# Shaping a nanobody against an archaeal DUF504 protein

The target is a small archaeal protein containing a DUF504 domain, and the sequence here may be just one domain of it. The site is mostly a face of β-strands, bordered by loops and helical segments.

Target sequence: MSTPRELLNRIKWSVSPSLEDVLVYYVDRGAPSDVGCVQGEVIEKLERGLFVLKGGTHIPYHRIFRIEHRGTPIYYREDKDPRAKPPRS

Starting nanobody (VHH): QVQLVETGGGLVQAGGSLRLSCATSGFVSSVSQNGWYRQAPGKERELVASIIAGRLTDYADSVKGRFTISRDNAKNTISLEMNSLKPDDTAVYYCNIYNHYPRRESNWGQGTQVTVSS

Computed backbone of the complex, before any changes:
Amino acid sequence: MSTPRELLNRIKWSVSPSLEDVLVYYVDRGAPSDVGCVQGEVIEKLERGLFVLKGGTHIPYHRIFRIEHRGTPIYYREDKDPRAKPPRS
Amino acid sequence: QVQLVETGGGLVQAGGSLRLSCATSGFVSSVSQNGWYRQAPGKERELVASIIAGRLTDYADSVKGRFTISRDNAKNTISLEMNSLKPDDTAVYYCNIYNHYPRRESNWGQGTQVTVSS
């Protein structure tokens, strides 16, 4: 199975340099449902262990639990999805 | 700056239905997380339902199957359809818009009261 870094680089270099039509969902503790979401277009750099957003925010690849391209999921780790965890209490 | 106005609250009998609406003004990102929270007297505010990027939904276990969140981008509204209401659903309901980019930012409405009588 391709890693999030491999999938994002494949799209960037083979399909869309700006990661057009990509959504990246990641674990963001403290956000509602502990989920963050960014468009591919706001990703500035794909580094070795993390990606960097325009404006400087750094997000490790291991926090990514879902990637969609053109509305279709191409990566999904249900075991990492905060929404799939047992209810609080 | 985004402003949020909740409507649709009120008094309803147990088993009844209500539809809450949240009118948004200003720019709302297509990837924002939009949510409904509630707070009953003496309790902490809790997430009721959220919709992420207009696509992925999350619900509190106590409302699954009874409540539905939706977002209408053309009308700039976030809605909560509440069916099979119970007295335990009595609370002030708050609309929220949360953005992850460029910085983490929450915007809240002032709330609307929902009271469910037995």
């Amino acid at each position: 199975m391709s890693t999030p870094r491999e999938l994002l680089n494949r799209i960037k270099w083979s399909v869309s340099p700006s990661l057009e039509d990509v959504l990246v969902y990641y674990v963001d503790r403290g956000a509602p449902s502990d989920v963050g979401c960014v468009q591919g277009e706001v990703i500035e750099k794909l580094e070795r262990g993390l990606f960097v957003l325009k404006g400087g925010t750094h997000i490790p690849y291991h926090r990514i639990f879902r990637i969609e391209h053109r509305g279709t999921p191409i990566y999904y780790r249900e075991d990492k999805d905060p929404r799939a965890k047992p209810p609080r209490s | 700056q985004v402003q949020l106005v909740e409507t649709g609250g009120g008094l309803v009998q147990a088993g009844g239905s209500l539809r809450l609406s949240c009118a948004t003004s200003g720019f709302v990102s297509s990837v924002s997380q939009n949510g409904w929270y509630r707070q009953a007297p003496g309790k902490e505010r809790e997430l009721v339902a959220s919709i992420i990027a207009g696509r992925l939904t999350d619900y509190a276990d106590s409302v699954k199957g009874r409540f539905t969140i939706s977002r209408d981008n053309a009308k700039n509204t976030i809605s909560l359809e509440m069916n099979s209401l119970k007295p335990d659903d009595t609370a002030v309901y708050y609309c929220n818009i949360y953005n992850h980019y460029p910085r983490r930012e929450s915007n809240w409405g002032q709330g609307t009261q929902v009271t469910v009588s037995s």

Numbering runs sequentially along each chain, not by an antibody scheme. All structures and binding effects described here come from computation, not experiment.

At the outset, the nanobody's CDR1 meets target P32, C37 and Q39. CDR2 lies over target Y25, V35, R66, E68 and R83, while CDR3 reaches from the target's D28–S33 loop across to its V42, L53 and K54. Each trial mutates the working design, the best one up to that point, and is compared with it.

## Trial 1: L56V and Y98L

Binder L56, in CDR2, rests against target Y25, R66 and R83, and Y98, in CDR3, covers target A31 and P32. Shrinking them to valine and leucine is strongly disfavored by the calculation. No reliable complex emerges, so there are no new contacts to inspect. Lost surface at either position could be responsible.

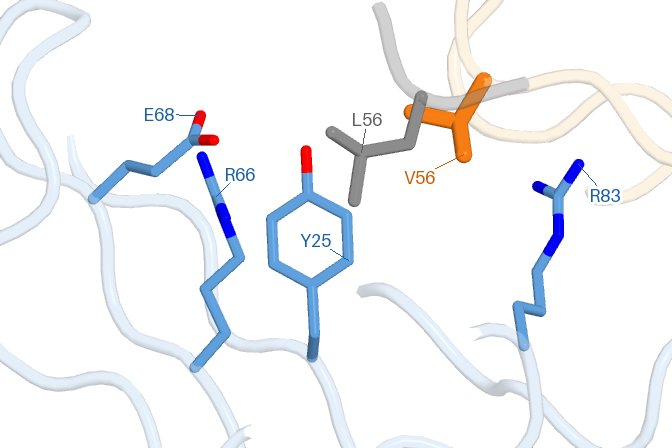
L56V beside target Y25, R66, E68 and R83, with the old side chain gray, the new one orange and target residues blue. The close-ups each come from a single predicted structure, whose polar contacts are dashed; the text goes by what most predictions agree on, which may be fewer bonds.

## Trial 2: V31I

Binder V31, in CDR1, touches target C37 and Q39, and isoleucine lengthens it by one carbon. Predicted affinity is essentially unchanged, and valine stays. I31 additionally reaches target L23 and V38, but hydrogen bonds disappear from binder S30 to target Q39 and from binder H100 to target D28 and the V35 backbone. The gains and losses may cancel.

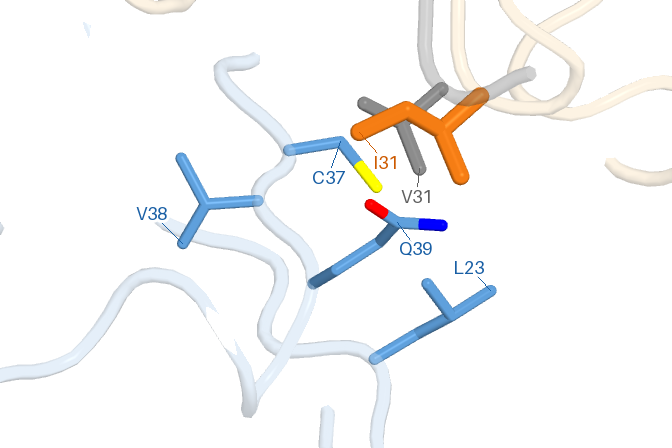
V31I with target L23, C37, V38 and Q39.

## Trial 3: Q33W and Y101W

Both positions become tryptophan. Binder Q33, in CDR1, leans on target P32. Y101, in CDR3, lies against target V42, L53 and K54 and hydrogen-bonds to the K54 backbone.

The pair is expected to give a stronger binder and enters the working design. W33 keeps P32 and adds a hydrogen bond to target S33, while binder D58 releases target S33 and R83. W101 reproduces the tyrosine's contacts. An indole suits a proline neighbor and can donate a hydrogen bond, so W33 is a plausible contributor, but the mutations are not separated.

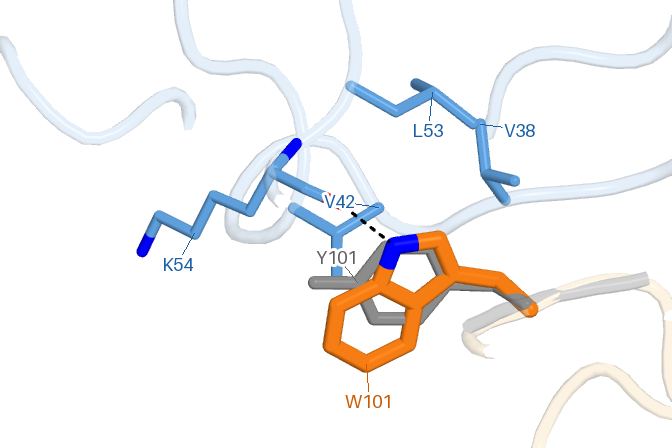
Y101W with target V38, V42, L53 and K54.

## Trial 4: L56W

Tryptophan replaces binder L56 against target Y25, R66 and R83. By the model, this variant is less likely to bind, and it is set aside. W56 keeps the same neighbors and adds a backbone hydrogen bond to R83. An indole can stack well with arginines, so the contacts do not explain the decline.

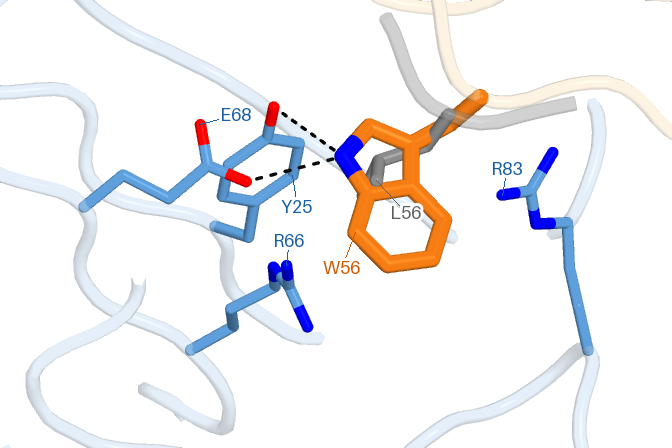
L56W with target Y25, R66, E68 and R83.

## Trial 5: V31L and I52T

Binder V31, now against target C37, V38 and Q39, becomes leucine. I52, in CDR2, lies on target Y25 and V35 and becomes threonine. Predicted affinity decreases sharply. L31 trades C37 for target L23, T52 only grazes the surface, and binder S30 loses its bond to Q39. A small polar residue probably covers the Y25–V35 patch poorly, although L31 may share the cost.

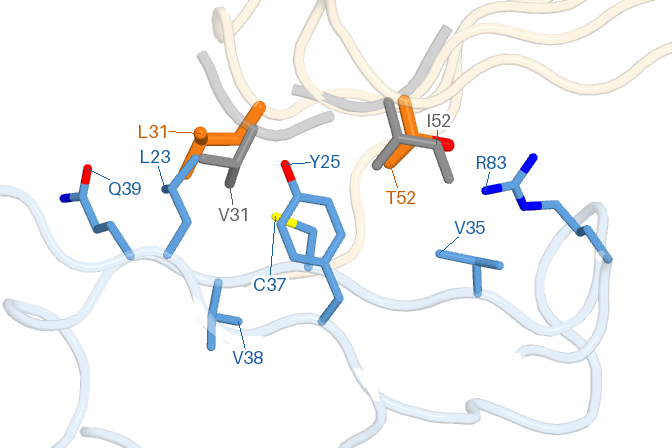
V31L and I52T with target L23, Y25, V35, C37, V38, Q39 and R83.

## Trial 6: W33R and T57L

Arginine replaces binder W33, which contacts target P32 and S33, and leucine replaces T57, whose backbone bonds to target R83. The calculation disfavors the pair by a wide margin. R33 stays on P32 but loses the bond to S33. L57 keeps the backbone bond, which needs no particular side chain. Suspicion falls on position 33, but this trial alone cannot settle it.

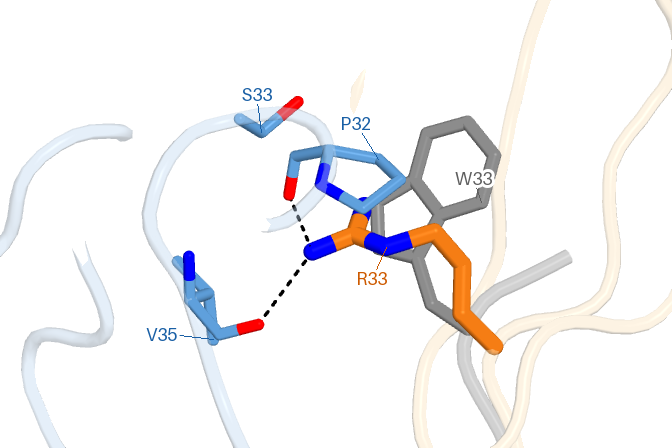
W33R with target P32, S33 and V35.

## Trial 7: L56R, Y98F and R104M

Binder L56, against target Y25, R66 and R83, takes a positive charge. Y98, over target A31 and P32, loses its hydroxyl. R104, in CDR3, is salt-bridged to target D28 and becomes methionine.

This design is far less likely to bind, by the model, which cannot place it with confidence. Putting an arginine among target arginines and removing a salt bridge are both plausible liabilities.

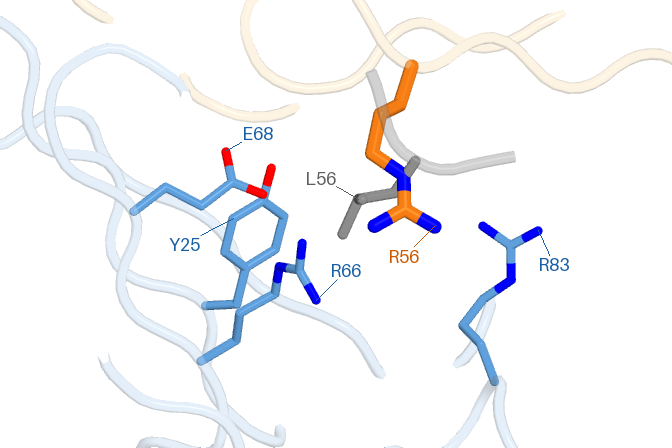
L56R with target Y25, R66, E68 and R83.

## Trial 8: W33R

Here arginine replaces binder W33, the partner of target P32 and S33, with no other mutation. A much weaker binder is expected, so this change could account for trial 6 by itself. R33 keeps both the P32 contact and the S33 hydrogen bond. The likely difference is their quality, since a flexible, charged chain cannot cover proline as a broad, rigid ring does.

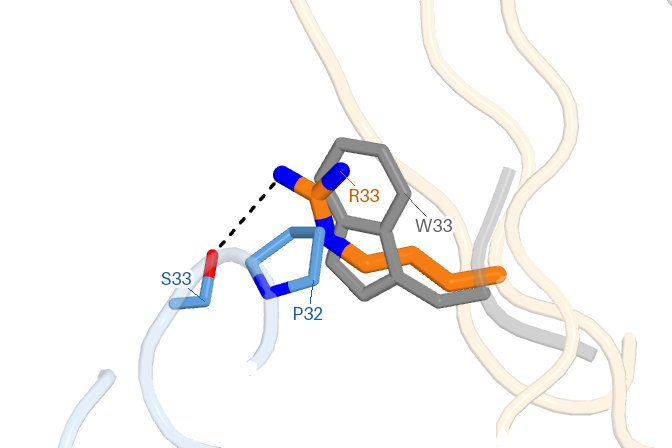
W33R with target P32 and S33.

## Trial 9: V31E, L56N and D58S

Binder V31, on target C37, V38 and Q39, becomes glutamate, and L56, on target Y25, R66 and R83, becomes asparagine. D58, in CDR2, only brushes R83 and becomes serine.

Predicted affinity decreases despite new hydrogen bonds. E31 bonds to Q39, and N56 bonds to target Y25 and E68 and, through its backbone, to R83. S58 touches R83, but N56 no longer lies against either arginine. The polar gains may not repay the cost of shedding water and losing hydrophobic contact.

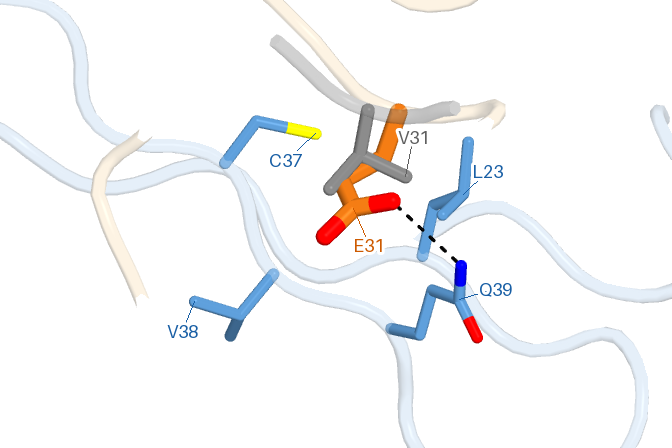
V31E with target L23, C37, V38 and Q39.

## Trial 10: I52G, D58I and Y98F

Glycine removes binder I52's side chain from target Y25 and V35. Isoleucine replaces D58 near target R83, and phenylalanine replaces Y98 over target A31 and P32. The calculation strongly disfavors the combination and yields no trustworthy binding mode. A gap at position 52 would fit trial 5, but the other mutations cannot be cleared.

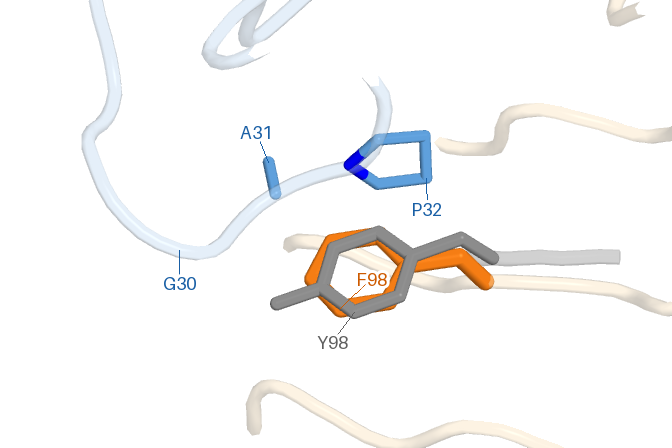
Y98F with target G30, A31 and P32.

## Trial 11: L56F

Binder L56 becomes phenylalanine, offering a flat ring to target Y25, R66 and R83. The variant is expected to be a weaker binder. F56 keeps those partners, but binder I52 shifts from Y25 to R83, and binder R55 comes near the similarly charged target R66. The ring may fit only by unsettling its CDR2 neighbors.

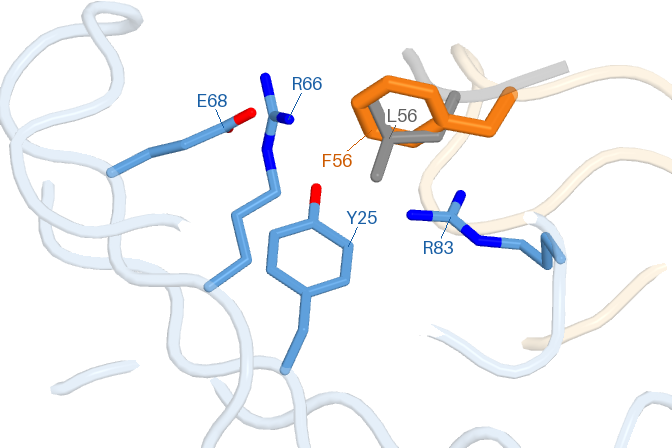
L56F with target Y25, R66, E68 and R83.

## Trial 12: I52S, D58T and N96F

Binder I52, on target Y25 and V35, becomes serine. Two residues with marginal contacts also change: D58, near target R83, to threonine, and CDR3's N96, near target P32, to phenylalanine.

By the model, binding becomes much less likely, and no dependable complex forms. Every trial that shrinks I52 has now fared badly, which suggests its bulk matters, though it has always changed in company.

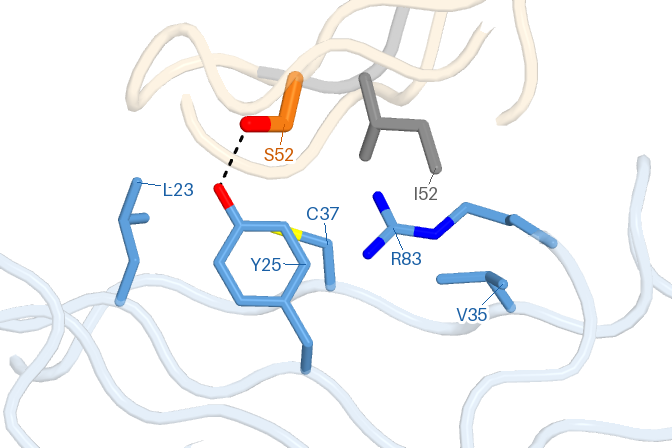
I52S with target L23, Y25, V35, C37 and R83.

## Trial 13: L56A

Alanine cuts binder L56, which spans target Y25, R66 and R83, back to a methyl group. Predicted affinity decreases steeply. A56 makes only a backbone hydrogen bond to R83, and new contacts to that arginine from binder S50 and I52 do not compensate. This single mutation is good evidence that position 56 needs a substantial side chain.

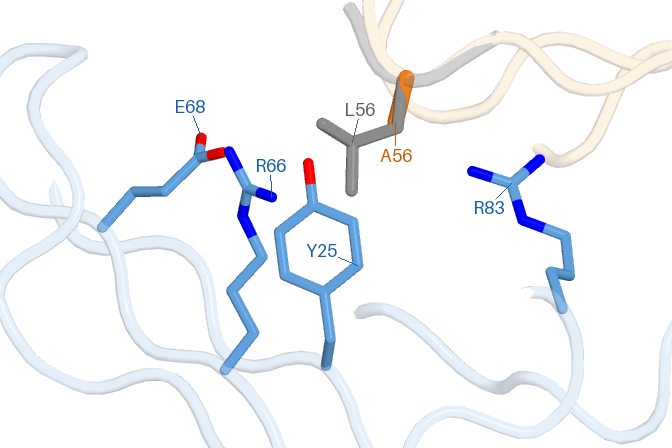
L56A with target Y25, R66, E68 and R83.

## Trial 14: L56F and H100D

Phenylalanine again replaces binder L56 on target Y25, R66 and R83. Aspartate replaces H100, in CDR3, which touches target G36 and bonds to the target's V35 backbone.

The pair is heavily disfavored by the calculation, more so than L56F alone. F56 extends to target F65 and Y76. D100 exchanges the histidine's contacts for a hydrogen bond to target Y26 and sits close to target D28. Repulsion between the aspartates and lost strand contact probably explain the extra penalty.

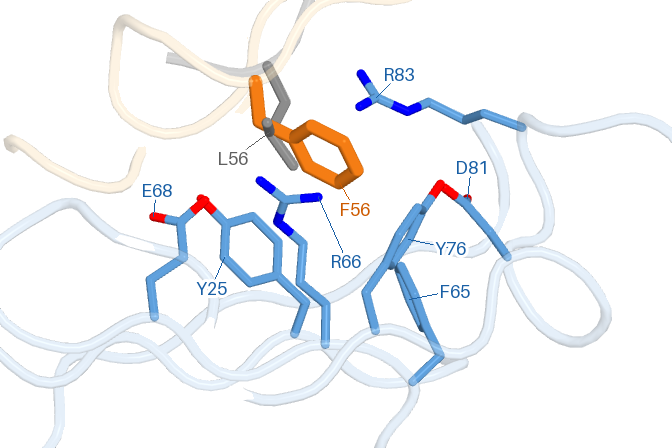
L56F with target Y25, F65, R66, E68, Y76, D81 and R83.

## Trial 15: H100W

Binder H100, beside target G36 and bonded to the target's V35 backbone, becomes tryptophan. Predicted affinity increases, and W100 joins the working design. It preserves the hydrogen bond while spreading over target V35, G36 and C37. Binder I52 also gains C37, though binder S30 lets go of target Q39. Glycine leaves the strand exposed, and the indole probably benefits by covering it while still offering an NH.

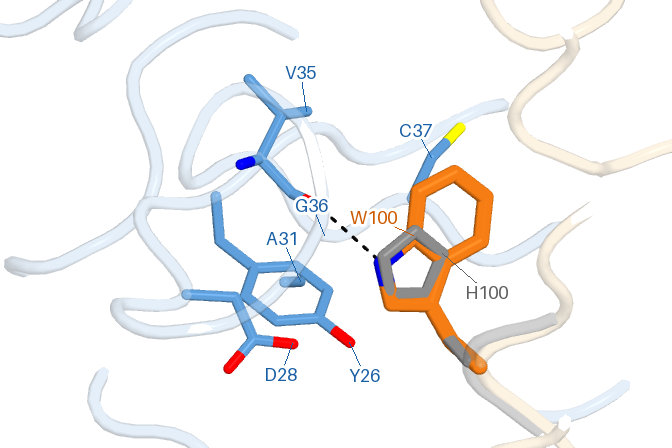
H100W with target Y26, D28, A31, V35, G36 and C37.

## Trial 16: V31I and L56W

Two earlier mutations return together alongside W100. Binder V31 now touches target L23, C37, V38 and Q39, and L56 still meets target Y25, R66 and R83. The result is expected to be a weaker binder.

I31 retains only L23 and Q39. W56 extends to target F65 and D81 and makes a backbone bond to R83, while binder T57 loses its own. The outcome matches trials 2 and 4, and again extra bulk brings no net benefit.

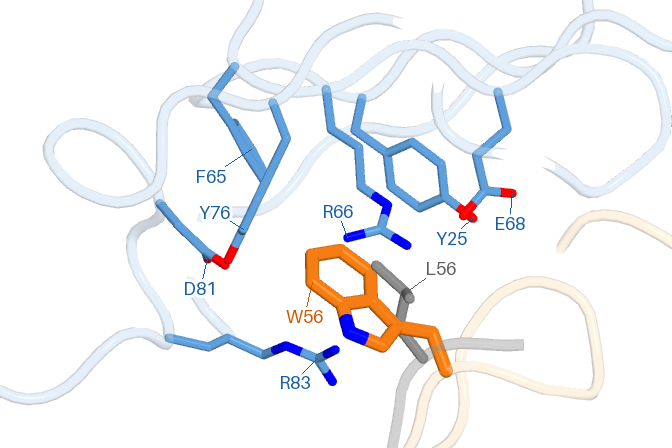
L56W with target Y25, F65, R66, E68, Y76, D81 and R83.

## Trial 17: A53V, L56W and W101Y

Binder A53, in CDR2, only skims target L23, Y25 and C37 and grows to valine. L56, on target Y25, R66 and R83, becomes tryptophan. W101, on target V42, L53 and K54, reverts to tyrosine.

The calculation favors this combination, and it becomes the working design. V53 settles against Y25 and C37, while W56 and Y101 keep their predecessors' partners. Binder I52 leaves Y25 and C37 for R83, binder T57 loses its backbone bond, and binder R55 nears R66.

Since L56W was disfavored before, its value may depend on context. Valine could fill a gap and let CDR2 accommodate the indole, but no variant isolates that effect or the reversion.

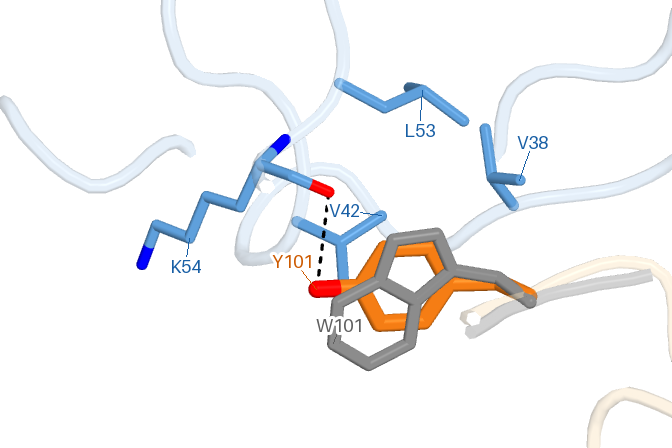
W101Y with target V38, V42, L53 and K54.

## Trial 18: I52W, W56H and R104E

Binder I52, now on target V35 and R83, becomes tryptophan. W56, on target Y25, R66 and R83, becomes histidine, and R104, paired with target D28, becomes glutamate. Predicted affinity decreases dramatically.

W52 adds Y25 and binder D58 forms a salt bridge with R83. However, H56 bonds to Y25 while leaving both arginines, E104 faces D28's negative charge, and binder W33 loses its bond to target S33. Charge repulsion and reduced coverage at position 56 are likely costs, and crowding at 52 is possible.

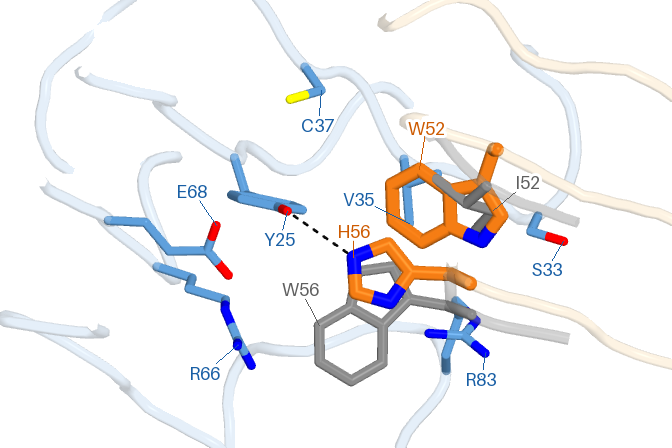
I52W and W56H with target Y25, S33, V35, C37, R66, E68 and R83.

## Trial 19: R55M

Binder R55, in CDR2, forms a salt bridge with target E68 and a hydrogen bond to target Y25, but lies near positively charged target R66. With neutral methionine there, the design is less likely to bind, by the model, so arginine stays. M55 hardly reaches E68. The arginine's polar interactions apparently outweigh any repulsion from R66.

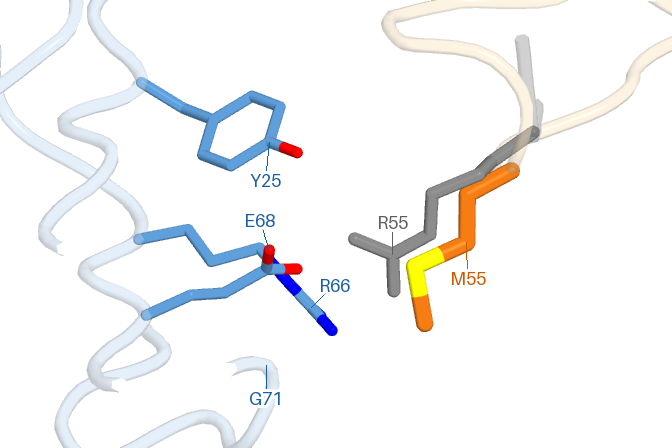
R55M with target Y25, R66, E68 and G71.

## The final design

The best design comes from trial 17 and differs from the start by Q33W, A53V, L56W and H100W. It is expected to be a much stronger binder than the starting nanobody, and its interface is modelled with confidence.

Final sequence: QVQLVETGGGLVQAGGSLRLSCATSGFVSSVSWNGWYRQAPGKERELVASIIVGRWTDYADSVKGRFTISRDNAKNTISLEMNSLKPDDTAVYYCNIYNWYPRRESNWGQGTQVTVSS

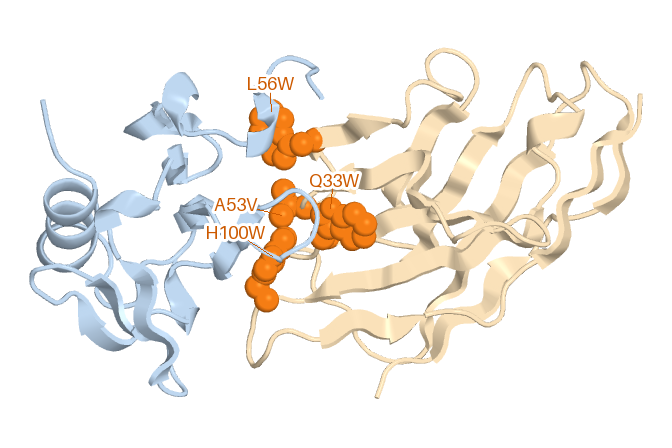
The final complex, with the target pale blue, the binder pale orange and side chains that differ from the start as orange spheres.

## What this target wants

The predictions favor broad rings over the target's exposed loop and strand: binder W33 on target P32 and S33, and binder W100 along target V35–C37, each also making a hydrogen bond. Binder Y98 covers target A31 and P32, though it is never tested alone. At binder position 101, tyrosine and tryptophan make the same contacts with target V42, L53 and K54.

Around target Y25, the calculation prefers fitted hydrophobic side chains, with binder I52 and V53 in the best design and V31 nearby on target C37. Binder position 56 needs nonpolar bulk against target Y25, R66 and R83. Leucine serves well, and tryptophan is favored only in company with A53V and W101Y.

Complementary charges flank this surface, with binder R55 meeting target E68 and, on less direct evidence, binder R104 meeting target D28. The predictions argue against acidic residues near target D28, arginine at binder position 33, small or polar residues at 52 and 56, and giving up close hydrophobic contact merely to add hydrogen bonds.